# Side-chain chemistry at a nanobody interface with YunG

A binder to this site on the bacterial protein YunG faces a mixed surface. Helix, strand and loop place aromatic and aliphatic side chains beside charged groups and exposed backbone. Covering the nonpolar parts releases water, but any polar group buried along the way needs a new hydrogen-bonding partner. All structures and binding outcomes described here come from computation, and none has been measured.

The target sequence is: MTTGCPSLTGLYHKLREAWSVETGGKWRPDNPAAGQCSVTALVVQAQLGGEILKTDVNGAWHFYNQVDGRRVDFTMSQFDSPIGYDDQPSNRQEALDDTSMKQYELLLGRIRSG

The starting binder, a nanobody of 121 residues, is: QVQLVESGGGLVQPGGSLRLSCAASGFTFENKIMNWVRQPPGKGLEWVSDIIPFFNLATYVDSVEGRFTIIRDNDKKMVYLQMTSLKTEDTAVYYCAKDLPRRSDPDLAHEGQGTQVTVSS

In silico complex, binder last:
């Protein structure tokens, strides 16, 4: 039974349309997920619940989600090769430190209006 | 380098079926959205379907939903479009595409020549 949460597919497509250089400075038309991992992890948790996870990618944290016991990495397409997933626990504050409240509010607002 | 090679098109009668194939190389296929787009005669590109890299979840343009099925095979680096109940309006050149930024206005750099589907009695 749905709890009123958006579908996984629906949210993913909304995110891809909402990402921009203003939500993450590395954004490019040919790599729209670049720079979006932490802001996206925050929005996914806000919309679908679950946990924020992290893994090390070449010395930098990559943030993603666990939703209903399953790993969800909506920004994995930014990478040119497979990455390892350590599934280390993280939280909203760590993800927010990797982005900004302003970027988070912008992305969330776009998701809610579109 | 990224290569996408479409095949499986042909001439078919209305109500018929076809399965299109797309062979992918030169990128990490497993973590990308894969798309089918089409170009009807004398018209621009229109988005048909995509499959996200999670759990084989797929979406379709309304006009093909229930008739077309997109399938991804990560081991073979293949994406397929199983088409049934074909209609004359499905006539088009079909292309596969990696990571389209927008469904509603597809603007793709073609990696292949596409495959022609012609639905005619």
């Amino acid at each position: 039974m749905t709890t009123g949460c958006p579908s996984l597919t629906g949210l993913y497509h909304k995110l891809r349309e909402a990402w921009s250089v203003e939500t993450g400075g590395k954004w490019r038309p040919d790599n729209p997920a670049a720079g979006q991992c932490s802001v996206t992890a925050l929005v996914v948790q806000a919309q679908l619940g679950g946990e924020i996870l992290k893994t090390d990618v070449n010395g930098a944290w990559h943030f993603y989600n666990q939703v209903d016991g399953r790993r969800v990495d909506f920004t994995m397409s930014q990478f040119d090769s497979p990455i390892g997933y350590d599934d280390q626990p993280s939280n909203r504050q760590e993800a927010l430190d990797d982005t900004s409240m302003k970027q988070y509010e912008l992305l969330l607002g776009r998701i809610r209006s579109g | 380098q990224v290569q996408l090679v479409e095949s499986g098109g042909g001439l078919v009668q209305p109500g018929g079926s076809l399965r299109l194939s797309c062979a992918a190389s030169g990128f990490t296929f497993e973590n990308k959205i894969m798309n089918w787009v089409r170009q009807p005669p004398g018209k621009g590109l229109e988005w048909v379907s995509d499959i996200i890299p999670f759990f084989n979840l797929a979406t379709y343009v309304d006009s093909v939903e229930g008739r077309f099925t997109i399938i991804r095979d990560n081991d073979k680096k293949m994406v397929y479009l199983q088409m049934t109940s074909l209609k004359t309006e499905d006539t088009a050149v079909y292309y596969c595409a990696k990571d389209l930024p927008r469904r509603s206005d597809p603007d793709l750099a073609h990696e292949g020549q596409g495959t022609q589907v012609t639905v005619s009695s």

Residues are numbered sequentially along each chain, without an antibody numbering scheme. Each variant is made from the best design so far, the incumbent, and compared with it.

## The target helix and its neighboring surfaces

The first variant, I33H/D50L, replaces binder Ile33, which lies against target Tyr12 and Arg16, and binder Asp50, which hydrogen bonds to target His13. It is computed to be unfavorable, and the starting design stays. No reliable pose emerges. Leucine cannot make the aspartate's hydrogen bond, a plausible cost, although the new histidine may also contribute.

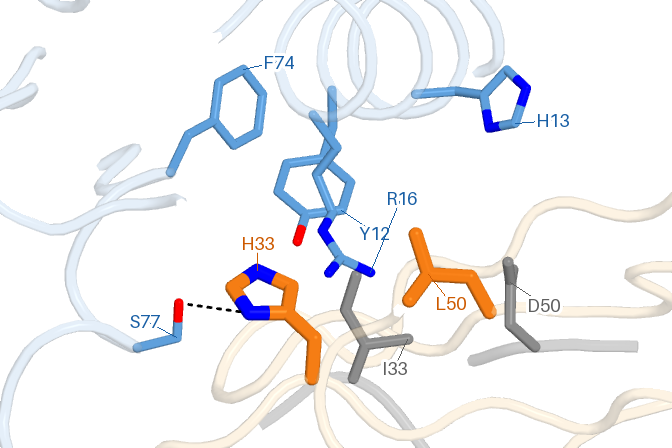
I33H/D50L near target Tyr12, His13 and Arg16, with old side chains in gray, new ones in orange and target residues in blue. Only one of the repeated predictions is pictured each time, with dashes for its possible hydrogen bonds; the text follows the consensus of the predictions, so the two can differ.

In I52F/D99Y, the binder gives up Ile52, which rests on target Tyr12, and Asp99, which grazes target Arg16. This pair is also computed to be unfavorable and is dropped. The model cannot place the variant with confidence. Two added aromatic rings may crowd the helix face, and a negative charge near the arginine is lost.

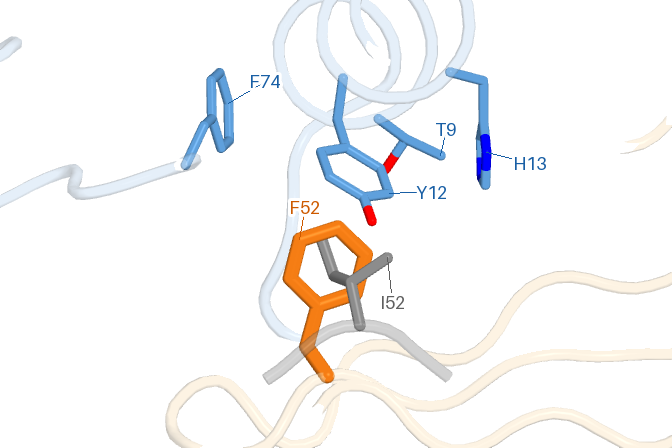
I52F beside target Thr9, Tyr12, His13 and Phe74.

I33A/N56G shortens binder Ile33, the neighbor of target Tyr12 and Arg16, and replaces binder Asn56, which has no persistent target contact. The result is computed to be favorable and becomes the incumbent. Ala33 keeps only the Tyr12 contact. Binder Phe54 and Phe55 gain target Val72, and binder Thr28 gains packing against target Asp80. Meanwhile Phe54 leaves target Asp73, and binder Asn31 loses its bond to the target Met76 backbone. A smaller side chain or a more flexible loop may let the binder settle differently.

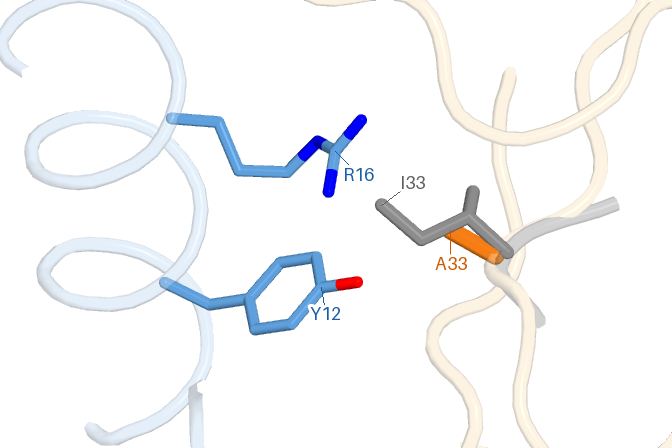
I33A beside target Tyr12 and Arg16.

## The target strand and the surface around Met76

N31V/F55V puts valine in place of binder Asn31, which touches target Met76, and binder Phe55, which spans target Leu8, Arg70 and Val72. The variant is computed to be strongly unfavorable and is discarded. Its bound geometry is uncertain, but valine is probably too short to cover the ring's three partners, and it offers no side-chain hydrogen bonds at position 31.

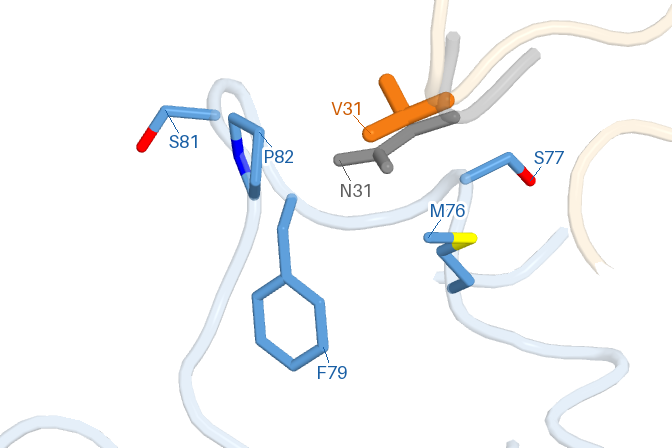
N31V among target Met76, Ser77, Phe79, Ser81 and Pro82.

D50Q/F55Q introduces glutamine at binder Asp50, which bonds to and lies against target His13, and at binder Phe55, over target Leu8, Arg70 and Val72. Computed to be strongly unfavorable, it leaves the incumbent in place. No dependable contacts can be read from the model. A polar amide is likely a poor substitute for a phenyl ring on this largely nonpolar patch, and removing the charge beside the histidine may add to the cost.

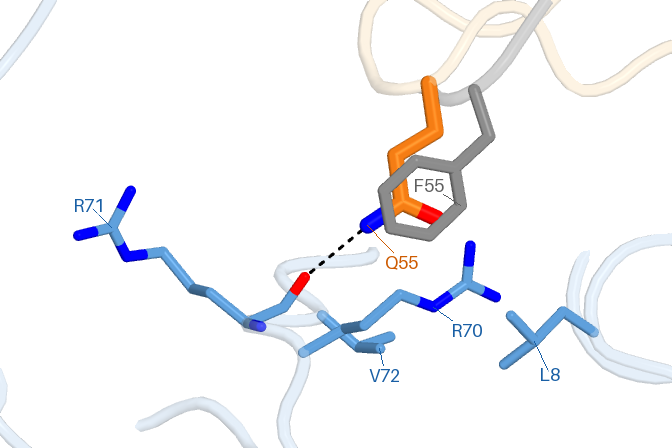
F55Q with target Leu8, Arg70, Arg71 and Val72.

E30V/P53G alters binder Glu30, at the fringe of target Met76 and Pro82, and binder Pro53, which sits on target Tyr12 and Met76. The pair is computed to be strongly unfavorable and is not kept. The complex is poorly defined. Glycine removes both proline's contact surface and its restraint on the backbone, either of which could matter, though the valine's share is unknown.

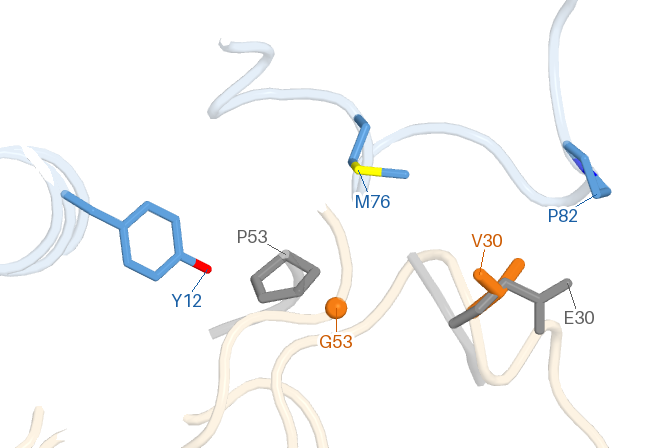
E30V/P53G near target Tyr12, Met76 and Pro82.

P53E/L108G changes the same binder proline, on target Tyr12 and Met76, together with binder Leu108, which makes no lasting target contact. This variant is computed to be strongly favorable, and both substitutions carry forward. Glu53 retains both contacts and adds a hydrogen bond to Tyr12. Binder Asn31 gains a bond to the target Ser81 backbone, while binder Asn31, Lys32 and Ala33 lose packing against target Met76, Ser77 and Tyr12, respectively. Glutamate plausibly fits because its methylenes supply contact surface while its carboxylate can accept a bond from the tyrosine hydroxyl. An effect of L108G cannot be excluded.

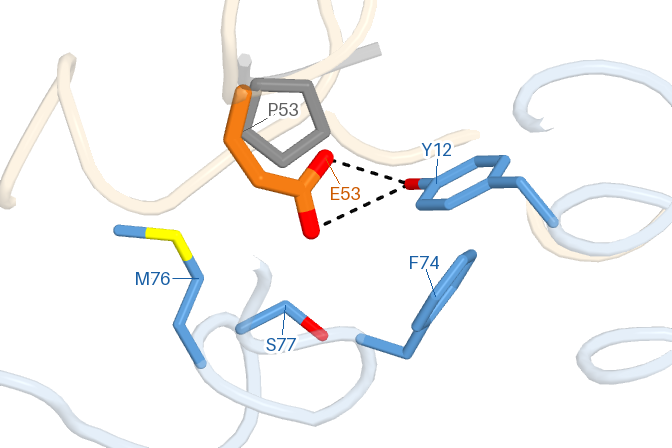
P53E among target Tyr12, Phe74, Met76 and Ser77.

E53L/F54R replaces that glutamate, with its bond to target Tyr12, and binder Phe54, which nestles against target Tyr12, Val72 and Phe74. The change is computed to be strongly unfavorable, so the incumbent stands. No trustworthy pose is found. Leucine cannot bond to the tyrosine, and arginine brings a charge into a nonpolar cluster; either could explain the loss.

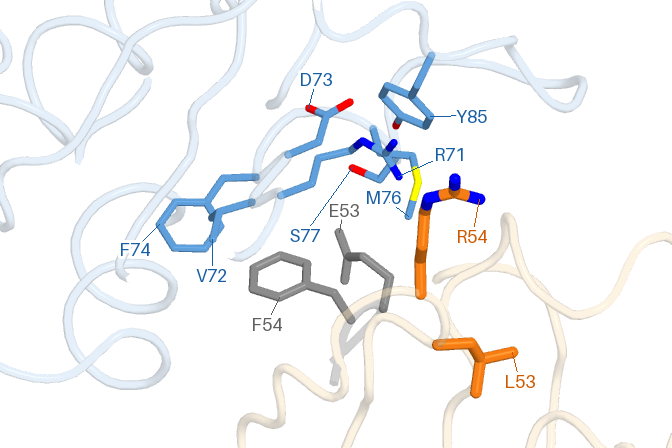
E53L/F54R with target residues including Val72, Asp73, Phe74 and Met76.

F55G/L100I removes the binder Phe55 ring from target Leu8, Arg70 and Val72 and reshapes binder Leu100, which brushes target Arg16. It is computed to be strongly unfavorable and is set aside. Gly55 holds no stable contact, whereas Ile100 brushes Arg16 as before. Binder Phe54 picks up target Asp73 and Met76, evidently without compensating. The missing ring is the likelier cause.

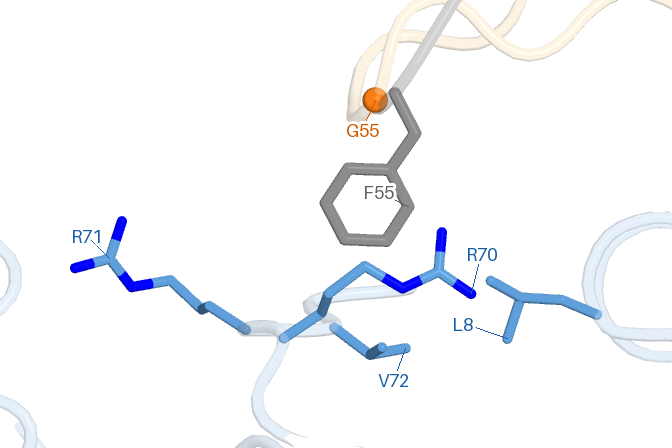
F55G opposite target Leu8, Arg70, Arg71 and Val72.

## The target loop from Ser77 to Pro82

K32L/R102N removes two positive charges from the binder: Lys32, hydrogen bonded to the target Ser77 backbone, and Arg102, in marginal contact with target Glu17. The variant is computed to be favorable and takes over as incumbent. Leu32 lies against Ser77 without the bond, and Asn102 remains at the edge of Glu17. These contacts do not readily explain the gain, though leucine may be cheaper than lysine to withdraw from water.

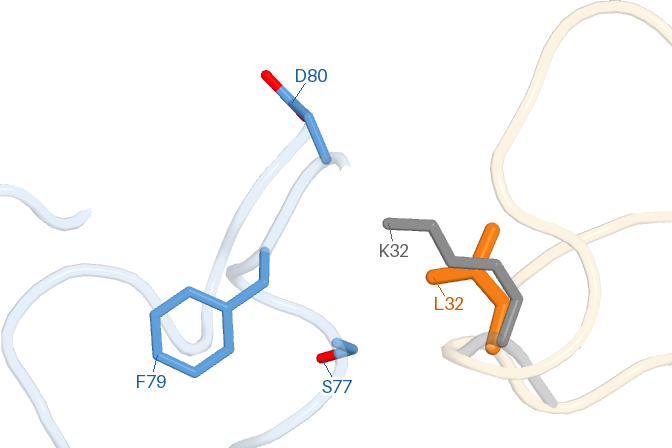
K32L beside target Ser77, Phe79 and Asp80.

T28V/E53P acts on binder Thr28, which bonds to the target Asp80 backbone and touches target Ser81 and Pro82, and on binder Glu53, the partner of target Tyr12 and Met76. The outcome is computed to be unfavorable, and neither substitution is retained. Val28 and Pro53 touch the same residues as their predecessors, but both hydrogen bonds disappear. Binder Asn31 trades its backbone bond at target Ser81 for one at Met76, and binder Ile52 gains target Thr9. With packing preserved, the lost bonds offer the simplest explanation.

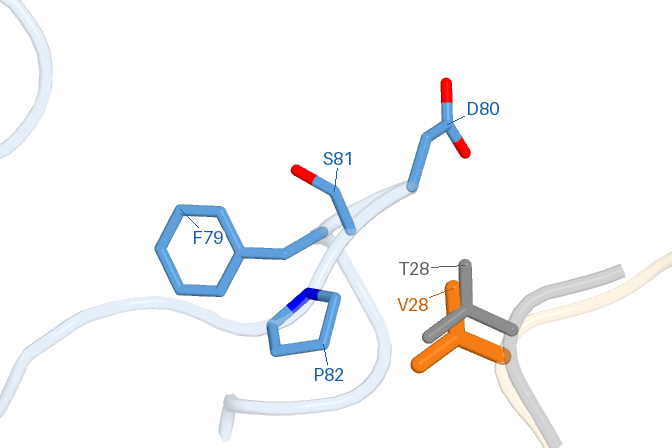
T28V along target Phe79, Asp80, Ser81 and Pro82.

## The patch around target Leu8 and Tyr12

In D50L/F55Y, leucine replaces binder Asp50, bonded to target His13, and a hydroxyl is added to binder Phe55, over target Leu8, Arg70 and Val72. The pair is computed to be strongly unfavorable and is dropped. Its placement is unreliable. The hydroxyl may be hard to accommodate, but D50L also appears in an earlier unfavorable pair, so tyrosine cannot be judged separately.

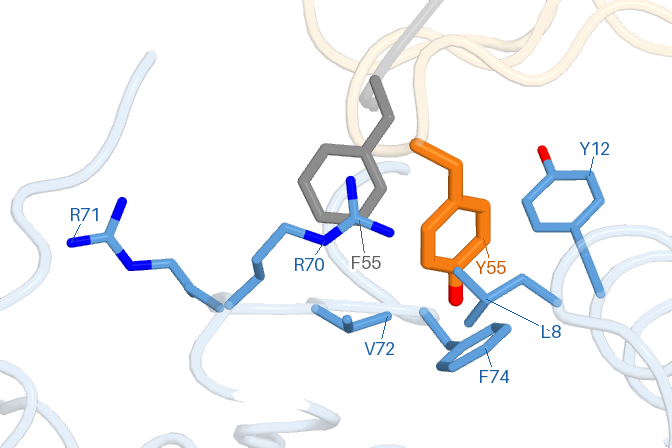
F55Y, with the variant laid onto the earlier design's pose, near target Leu8, Tyr12, Arg70 and Val72.

I52F/F54I exchanges the side chains of binder Ile52, on target Tyr12, and binder Phe54, on target Tyr12, Val72 and Phe74. The exchange is computed to be strongly unfavorable, and the incumbent remains. Phe52 reaches target Thr9, Tyr12 and His13, while Ile54 touches target Asp73 and Phe74 but loses Tyr12 and Val72. A ring at position 54 appears to bridge helix and strand in a way that broader contact at position 52 cannot replace.

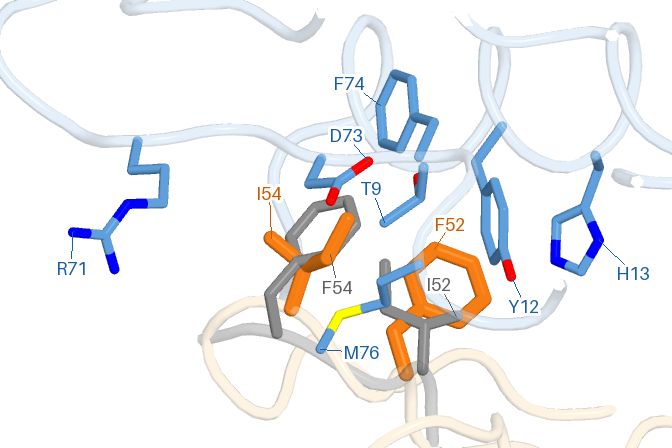
I52F/F54I with target residues including Thr9, Tyr12, His13, Asp73 and Phe74.

E53G/L57I changes binder Glu53, which engages target Tyr12 and Met76, and binder Leu57, which covers target Leu8 and Thr9. This too is computed to be strongly unfavorable and is discarded. The model settles on no credible arrangement. Loss of the glutamate's bond and packing seems the larger disturbance, although isoleucine's branch near the backbone could also fit poorly.

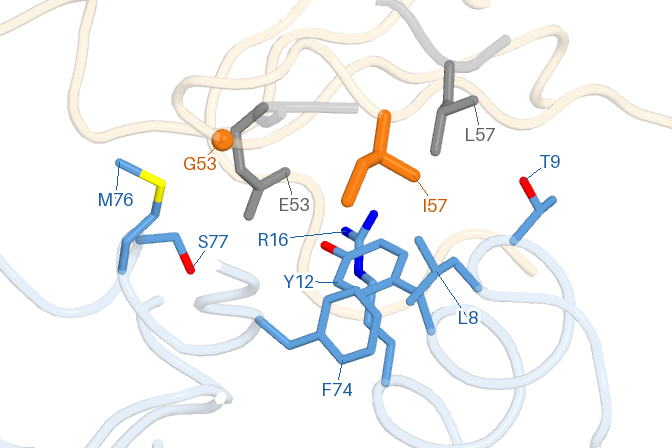
E53G/L57I near target Leu8, Thr9, Tyr12 and Met76.

L32V/L57K replaces two binder leucines, Leu32 against target Ser77 and Leu57 against target Leu8 and Thr9. It is computed to be unfavorable, so both leucines stay. Val32 still meets Ser77, which gains a backbone-to-backbone hydrogen bond with binder Asn31, but Lys57 leaves Leu8 and only skims Thr9. The penalty probably reflects lost nonpolar cover at position 57.

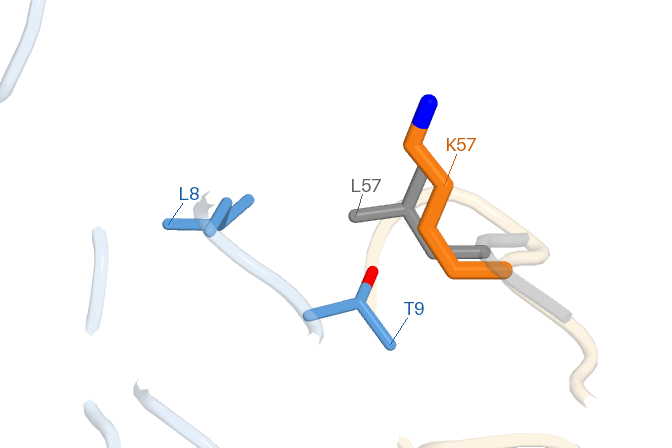
L57K beside target Leu8 and Thr9.

## Polar contacts across loop and helix

N31F/F55R substitutes binder Asn31, which bonds to the backbone of target Phe79 and Ser81, and binder Phe55, on target Leu8, Arg70 and Val72. The combination is computed to be strongly unfavorable and is not adopted. Without a well-defined complex, the reasons are conjectural: a phenyl ring cannot reproduce the amide's bonds, and the new arginine would put a like charge near target Arg70.

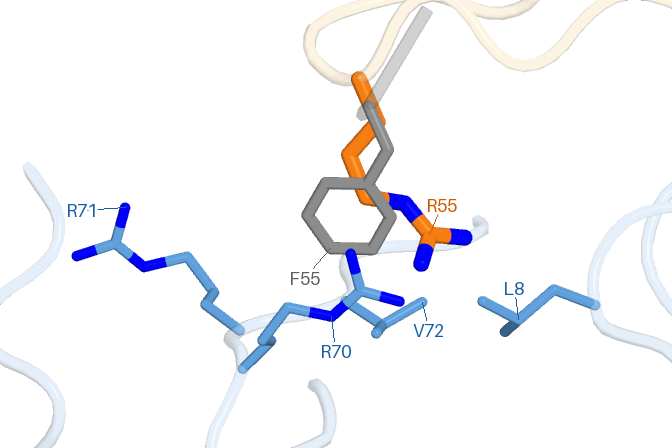
F55R, with the variant superposed on the earlier design's pose, beside target Leu8, Arg70, Arg71 and Val72.

E53N/R103K alters binder Glu53, bonded to target Tyr12 and touching target Met76, and binder Arg103, which leans on target His13. The variant is computed to be strongly unfavorable, leaving the incumbent unchanged. Its contacts cannot be assigned reliably. Asparagine, being shorter and neutral, may not reach the tyrosine as glutamate does, while lysine lacks arginine's flat group for lying against a histidine.

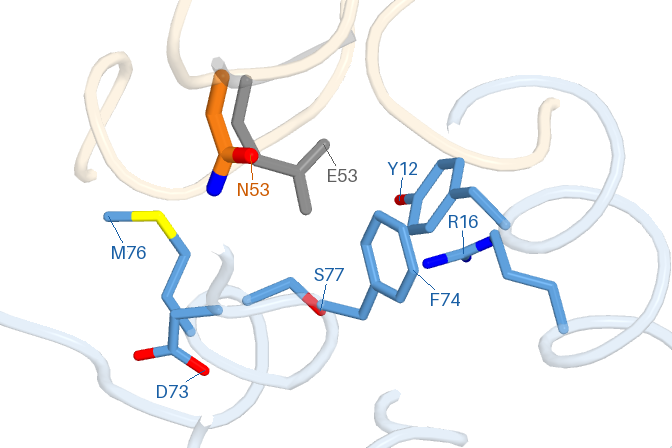
E53N with target residues including Tyr12, Phe74, Met76 and Ser77.

T28L/N31W enlarges binder Thr28 and Asn31, which between them bond to the backbone of target Phe79, Asp80 and Ser81. Computed to be strongly unfavorable, the pair is dropped. No convincing pose results. Bulky, largely nonpolar side chains would probably crowd this loop while leaving its backbone groups without partners.

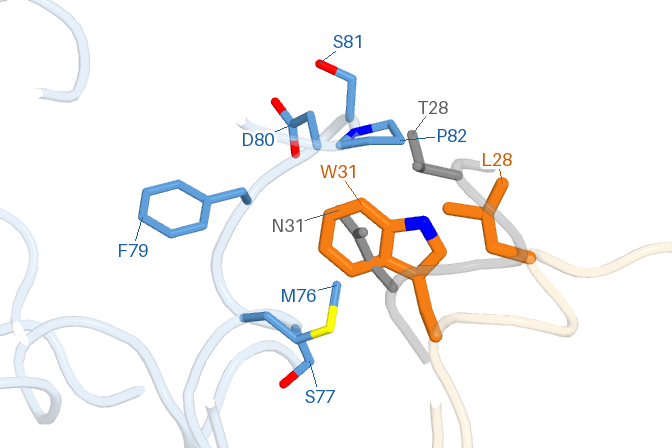
T28L/N31W along target Met76, Ser77 and Phe79 to Pro82.

L32K/E53P restores the starting residues at binder Leu32, on target Ser77, and binder Glu53, on target Tyr12 and Met76. The reversion is computed to be strongly unfavorable, and the incumbent holds. Lys32 touches Ser77 and regains the bond to its backbone, while Pro53 keeps the packing without the Tyr12 bond. Binder Asp99 gains target Arg16, but binder Thr28 loses target Pro82 and binder Asn31 loses its bond to target Ser81. Both E53P variants lose the Tyr12 and Ser81 bonds, suggesting that Glu53 also helps seat the binder against the loop.

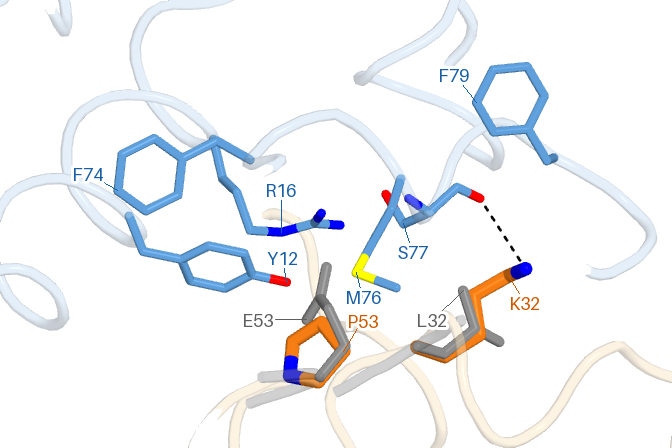
L32K/E53P near target Tyr12, Met76, Ser77 and Phe79.

## The interface as a whole

The best design carries K32L/I33A/P53E/N56G/R102N/L108G. It is computed to be strongly favorable relative to the start, and its interface is predicted with confidence.

Its sequence is: QVQLVESGGGLVQPGGSLRLSCAASGFTFENLAMNWVRQPPGKGLEWVSDIIEFFGLATYVDSVEGRFTIIRDNDKKMVYLQMTSLKTEDTAVYYCAKDLPNRSDPDGAHEGQGTQVTVSS

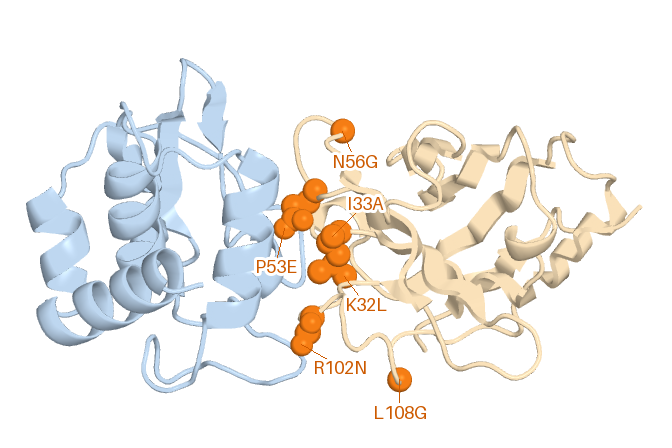
The final complex, with the target in pale blue, the binder in pale orange and side chains that differ from the start as orange spheres.

The predictions favor a nonpolar core joining the target's helix to its strand. Binder Phe54 covers target Tyr12, Val72 and Phe74, and binder Phe55 covers target Leu8, Arg70 and Val72, flanked by the binder's aliphatic Ile52 and Leu57. At binder position 53 the preference is for glutamate, which both packs against target Tyr12 and hydrogen bonds to it.

Around this core, the predictions favor small polar residues facing the target loop's backbone, namely binder Thr28 and Asn31. Leucine at binder position 32 and alanine at 33 belong to favorable pairs. Along the helix, binder Asp50 and Arg103 engage target His13, and binder Asp99 forms a salt bridge with target Arg16. Binder Pro101, never varied, rests on target Pro32.

Because the substitutions come in pairs, these assignments remain inferences. The predictions nevertheless argue against shrinking either phenylalanine or making it polar, putting charge on the nonpolar patch, enlarging binder position 52, and giving up the hydrogen-bonding side chains at binder positions 28, 31, 50 and 53.